User: The target is a pentatricopeptide repeat-containing protein from Pentapetalae.

Target sequence: MKQVVQKARLTPRPVIVMKVMATLRANREIWKAVELIEFLERKGIPVGFESYELVVEGCLECCEYVLTGKVIVAMTERGFIPYIRVRQKVVEGLVNVNEFKLAYSVRESFAELGS

Starting nanobody, numbered sequentially: QVQLVESGGGLVQAGGSLRLSCAVSGRTSSLRELGWFRQAPGKEREFVATITGRGTLTLYADSVKGRFTISRDTAKNMVFLQMNSLKIEDTALYYCAVSKVISILGEYSRDEVDYWGQGTQVTVSS

Backbone model:
Amino acid sequence: MKQVVQKARLTPRPVIVMKVMATLRANREIWKAVELIEFLERKGIPVGFESYELVVEGCLECCEYVLTGKVIVAMTERGFIPYIRVRQKVVEGLVNVNEFKLAYSVRESFAELGS
Amino acid sequence: QVQLVESGGGLVQAGGSLRLSCAVSGRTSSLRELGWFRQAPGKEREFVATITGRGTLTLYADSVKGRFTISRDTAKNMVFLQMNSLKIEDTALYYCAVSKVISILGEYSRDEVDYWGQGTQVTVSS
């Protein structure tokens, strides 16, 4: 996908982006999925809520709590609200690996959306 | 187009404090990360601190942790850097920097910055 966007300057449809994210999650290639999010966002190609959710769930399945926390902060900057179950699981995971500042930032990200 | 104007630099003795300000104007609604970099003579521009657009996550270079605090005033489109316990090695030209994207995977790098200010000089003397 990245090469097609770069070379052809094509804007992939949201359903195609979502399908690519689902495939990357299924293959446990969650770091590549996050890299693709960053790439698309930098190109001004908006990544939808469902794609963010697929990637967040994939990160949790792989126990990548620091990565998940950072994706959630980016997700909430777009105005997307992750499910409360996701928040609870990520915060618990971050605390268990002594990432207290990021755990606090994740919690604050949900509270700020209520404003 | 985004414009960044830094202020608050100056000469200060070691152990002193300064507060840098950055006024952000233009198309600010797409900005996701705001921060400060610095460049000492003969060195590459290096990361100092960032804050997310909503203010929920801050990051600091190891060399400034515990001494510097980044903050923002969203209503006034301002970003601040409070610098305490200044050291001679903090002497540099300080740049306000903004990005349209949160850096998830990497360390903050100057290559990911979309807009730069012109810089404000901070000089720390013994």

Advisor: All structures and effects described here come from computation, not from experiment.

User: What does Thr52Lys/Ile104Gln do to the nanobody?

Advisor: It is computed to be strongly unfavorable, and no reliable binding pose emerges. In the parent, CDR2's Thr52 only grazes the target, while CDR3's Ile104 rests against target Val34, Glu38, Lys70, Val71 and Ala74. Polar glutamine probably suits that largely hydrophobic patch poorly, though Lys52 may share the blame.

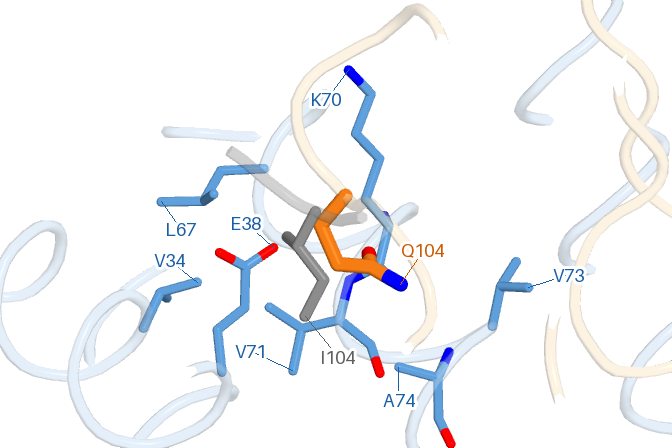
Ile104Gln, overlaid on the parent's pose near Val34, Val71 and Ala74, with the old side chain gray, the new one orange and target residues blue. Here and below, any dashes link polar atoms that lie close in one sampled model; only those that persist from model to model count as bonds in the text.

User: What about Leu57Val/Ile104His?

Advisor: This is expected to be a much weaker binder. CDR2's Val57 keeps target Val73 and Ser105 but trades Leu102 for Ser109. His104 finds no lasting contact, and the pose shifts, costing binder Arg54 its hydrogen bond to target Thr76. Losing the isoleucine is again a plausible cause.

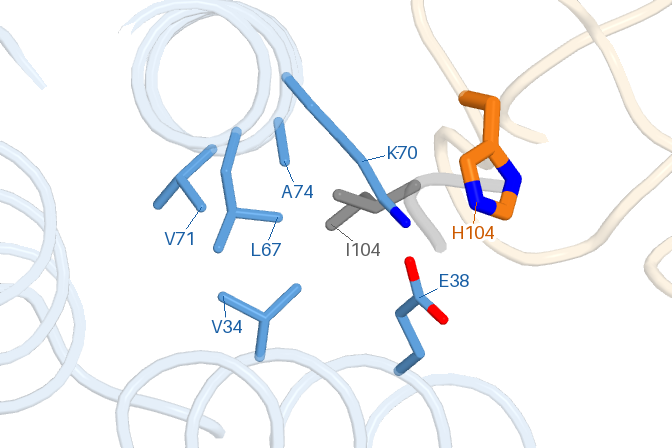
Ile104His near target Val34, Glu38 and Val71.

User: And Arg32His/Ile102Val?

Advisor: The predicted effect is positive, making this the new parent. CDR1's Arg32 sits near the like-charged target Arg78, whereas His32 lies against target Glu77 and hydrogen-bonds to it. CDR3's Val102 keeps the isoleucine's contacts with target Ala74 and Glu77, and the backbone of binder Lys100 gains a bond to Arg78. Less repulsion or a closer fit could explain the gain.

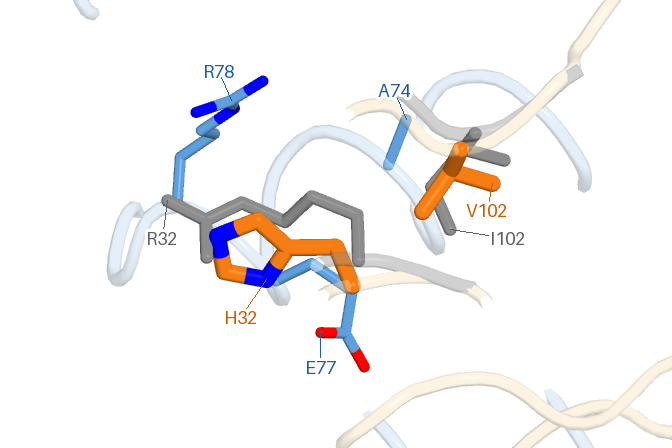
Arg32His and Ile102Val with target Ala74, Glu77 and Arg78.

User: How does Glu112Trp in CDR3 fare?

Advisor: It is computed to be favorable and is carried forward. The glutamate's packing and salt bridge with target Arg42 give way to a hydrogen bond from the tryptophan's backbone. These contacts do not readily explain the improvement.

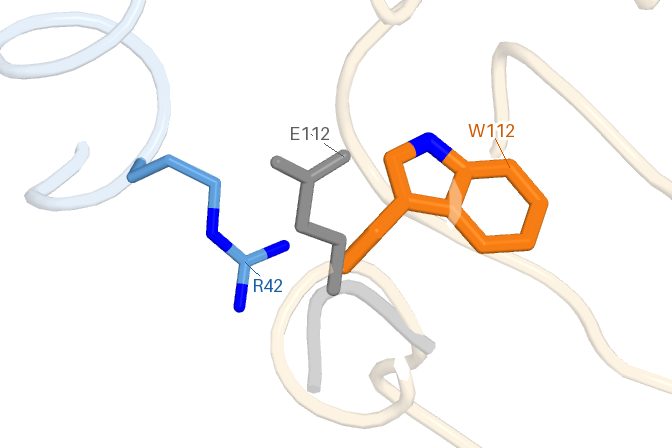
Glu112Trp beside target Arg42.

User: What happens with Ser99Gly/Ile104Val?

Advisor: The predicted effect is strongly negative. In CDR3, Gly99 lacks the hydroxyl that bonds to target Arg42. Val104 retains target Val34, Lys70, Val71 and its backbone bond to Glu38, but loses packing against Glu38 and Ala74. Both side chains shrink, and either loss could matter.

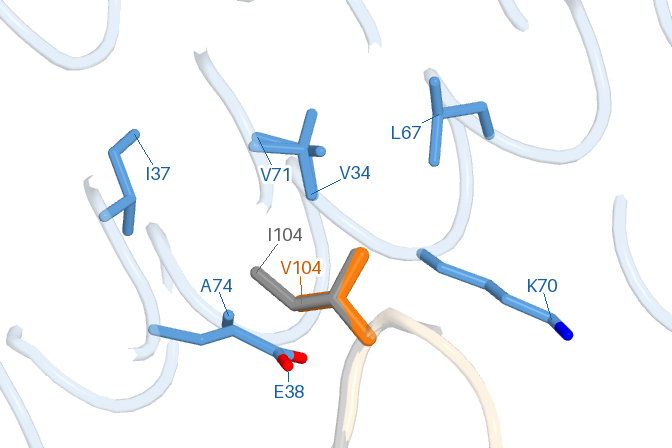
Ile104Val among target Val34, Glu38, Lys70 and Ala74.

User: And Val101Ile/Leu105Glu, both in CDR3?

Advisor: A weaker binder is expected. Ile101 meets target Glu41 and Arg42 just as valine does. Leu105 covers target Trp31, Val34, Glu35 and Glu38, but Glu105 only brushes Trp31 and Glu38. A negative charge beside two target glutamates is the likelier problem.

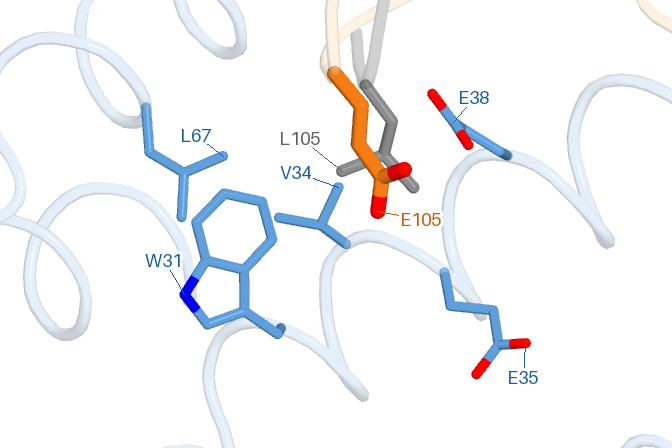
Leu105Glu near target Trp31, Glu35 and Glu38.

User: What does Thr52Tyr/Thr56Gln do in CDR2?

Advisor: It is computed to be highly unfavorable. Tyr52 loses the threonine's contact with target Glu77. Thr56 hydrogen-bonds to target Ser105 and Ser109 and leans on Glu108, while Gln56 hardly reaches Ser105. Binder Gly53 and Arg54 also lose bonds to the target, suggesting that one or both larger side chains displace the loop.

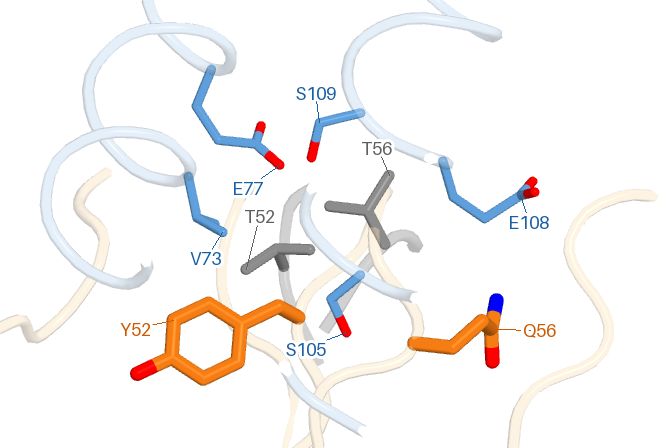
Thr52Tyr and Thr56Gln with target Glu77, Ser105 and Ser109.

User: What about Tyr108Leu/Trp112Asn?

Advisor: This is expected to be a stronger binder and becomes the parent. In CDR3, Tyr108 has no stable target contact, while Leu108 just reaches target Arg42. Asn112 rests against Arg42 in place of the tryptophan's backbone bond, and binder Ser103 gains a hydrogen bond to it. Smaller residues may let the loop settle around that arginine, although binder Ile104 and Leu105 each lose some packing.

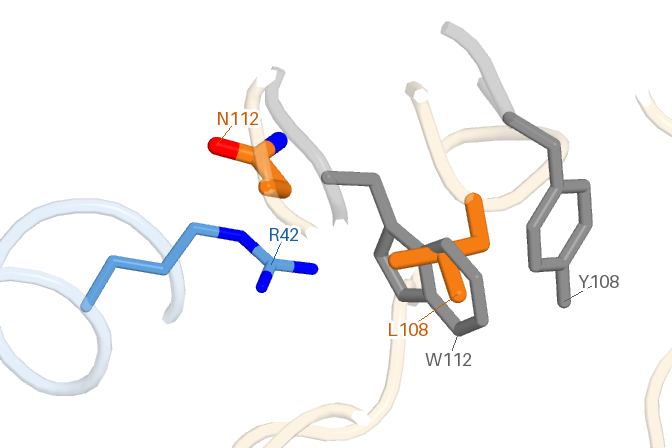
Tyr108Leu and Trp112Asn around target Arg42.

User: How does His32Arg/Thr56Val compare?

Advisor: The predicted effect is neutral, so the parent stays. Arg32 still touches target Glu77 and bonds to its backbone, but loses the histidine's other bonds to Glu77 and Arg78. Val56 keeps the backbone bond to target Ser105 and contact with Ser109, while losing Glu108 and the bond to Ser109. The threonine's hydroxyl appears dispensable.

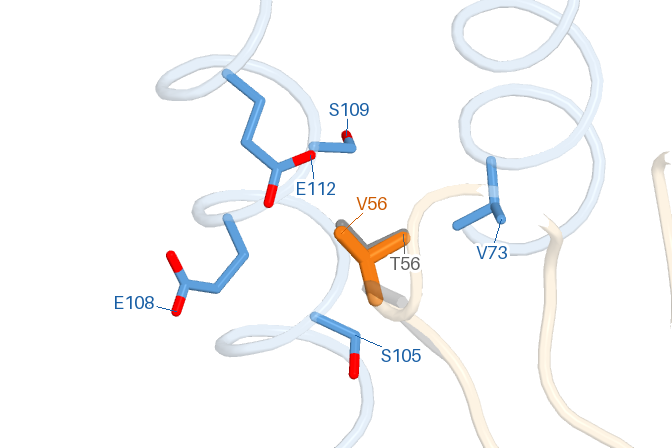
Thr56Val beside target Ser105, Glu108 and Ser109.

User: And Leu57His/Leu105Asn?

Advisor: It is computed to make little difference and is not kept. His57 preserves contact with target Val73 and Ser105 and adds a hydrogen bond to the serine. Asn105 gives up the leucine's packing, only skimming target Trp31, Glu38 and Lys70. A gain may offset a loss, or position 105 may tolerate a neutral polar residue better than an acidic one.

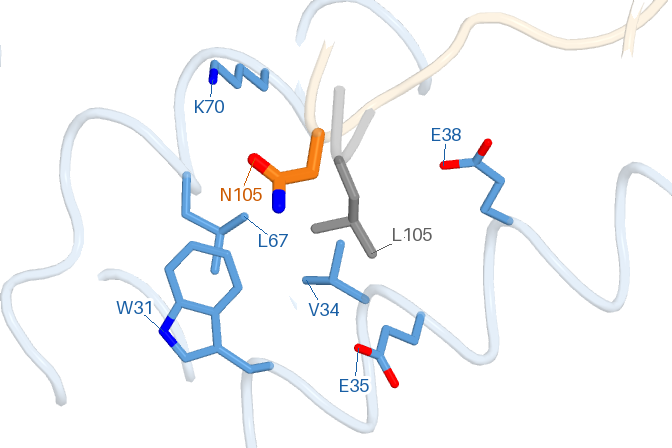
Leu105Asn near target Trp31, Val34 and Glu38.

User: What does Leu57Ile do?

Advisor: The predicted effect is negative. Isoleucine keeps target Val73 but loses Ser105, and neighboring binder Thr56 loses its contact with target Glu108 and its bond to Ser109. Branching next to the backbone may fit badly here, which would also agree with the valine and histidine variants.

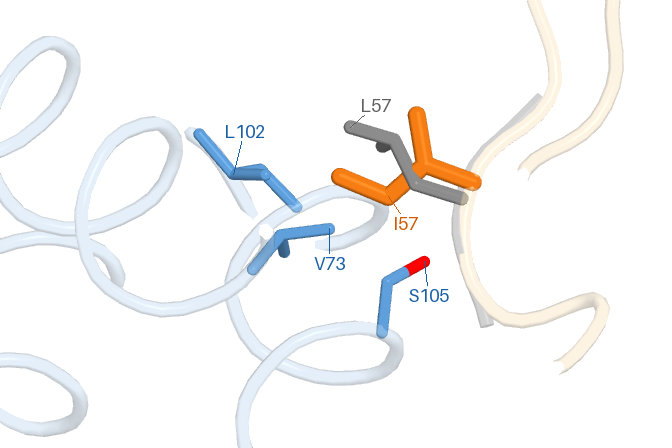
Leu57Ile with target Val73, Leu102 and Ser105.

User: What about His32Arg alone?

Advisor: It is computed to be about neutral, and His32 stays. Arginine again holds onto target Glu77 with fewer hydrogen bonds, and binder Lys100 loses its bond to target Arg78. Those bonds seem to add little, so the gain from Arg32His/Ile102Val cannot simply be credited to histidine.

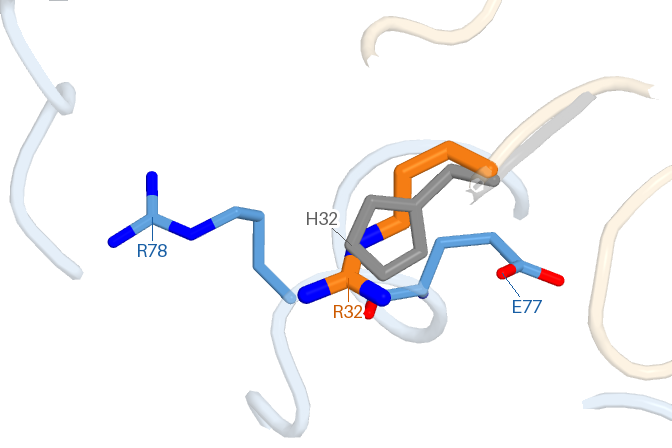
His32Arg beside target Glu77 and Arg78.

User: And Asn112Gln?

Advisor: Binding is expected to be much the same, so the parent is unchanged. The longer amide still lies against target Arg42 and adds a hydrogen bond to it, without evident benefit.

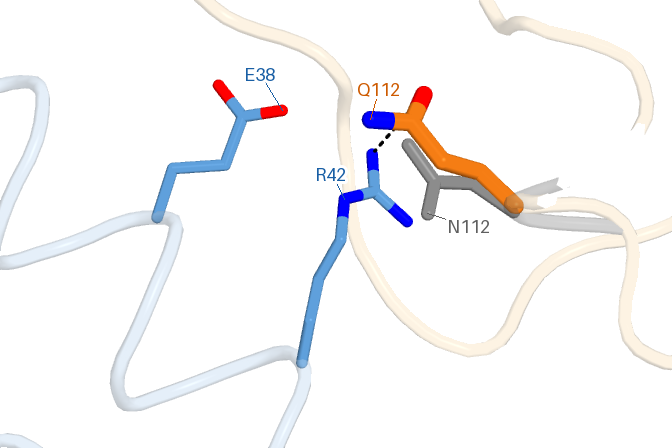
Asn112Gln near target Glu38 and Arg42.

User: How does Gly53Pro in CDR2 fare?

Advisor: It is computed to be very unfavorable. Glycine's backbone hydrogen-bonds to target Glu77, whereas proline merely presses against it. Binder His32 also loses bonds, and Thr52 its contact with Glu77. Proline lacks a backbone NH and restricts the loop's shape, and either could be responsible.

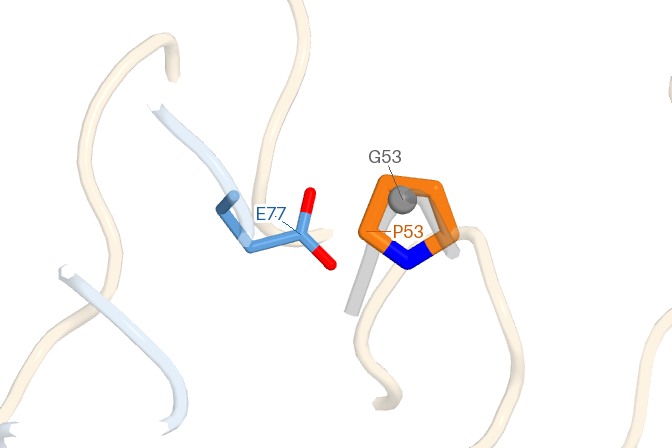
Gly53Pro beside target Glu77.

User: And Gly53Asn?

Advisor: The predicted effect is negligible, and glycine is retained. Asparagine preserves the backbone bond to target Glu77, suggesting that this position has room for a side chain provided that bond survives.

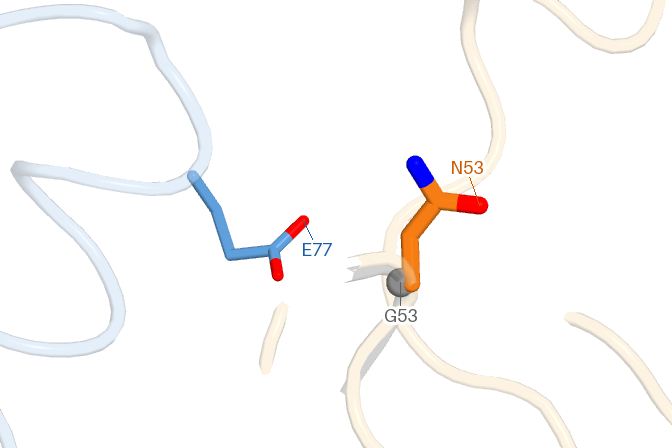
Gly53Asn beside target Glu77.

User: Which design comes out best overall?

Advisor: The one carrying Arg32His/Ile102Val/Tyr108Leu/Glu112Asn relative to the start. It is expected to be a much stronger binder, and its interface is predicted with confidence.

Final sequence: QVQLVESGGGLVQAGGSLRLSCAVSGRTSSLHELGWFRQAPGKEREFVATITGRGTLTLYADSVKGRFTISRDTAKNMVFLQMNSLKIEDTALYYCAVSKVVSILGELSRDNVDYWGQGTQVTVSS

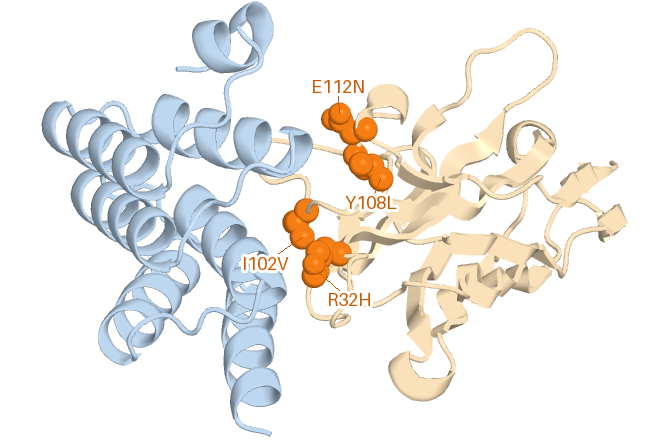
The final complex, with the target pale blue, the binder pale orange and side chains that differ from the start as orange spheres.

User: What does this target want from a binder?

Advisor: The predictions favor two loops gripping its helices. In CDR3, they favor hydrophobic Ile104 against target Val34, Lys70 and Ala74. Every replacement fares badly, though always alongside another mutation. Binder Val102 covers target Ala74 and Glu77, and Leu105 covers Trp31 and Val34, where an acidic replacement seems best avoided. Target Arg42 is met by neutral polar groups, binder Ser99, Ser103 and an amide at 112, with no need for a salt bridge from that position.

In CDR2, the predictions favor a backbone at 53 that can bond to target Glu77, compact residues at 52 and 56, and leucine or possibly histidine at 57 against target Val73 and Ser105. Binder Arg54 and Thr58, never mutated, bond to target Thr76 and Lys101 respectively, while CDR1 accepts histidine or arginine at 32. The predictions argue against proline at 53, isoleucine at 57, and enlarging 52 and 56 together.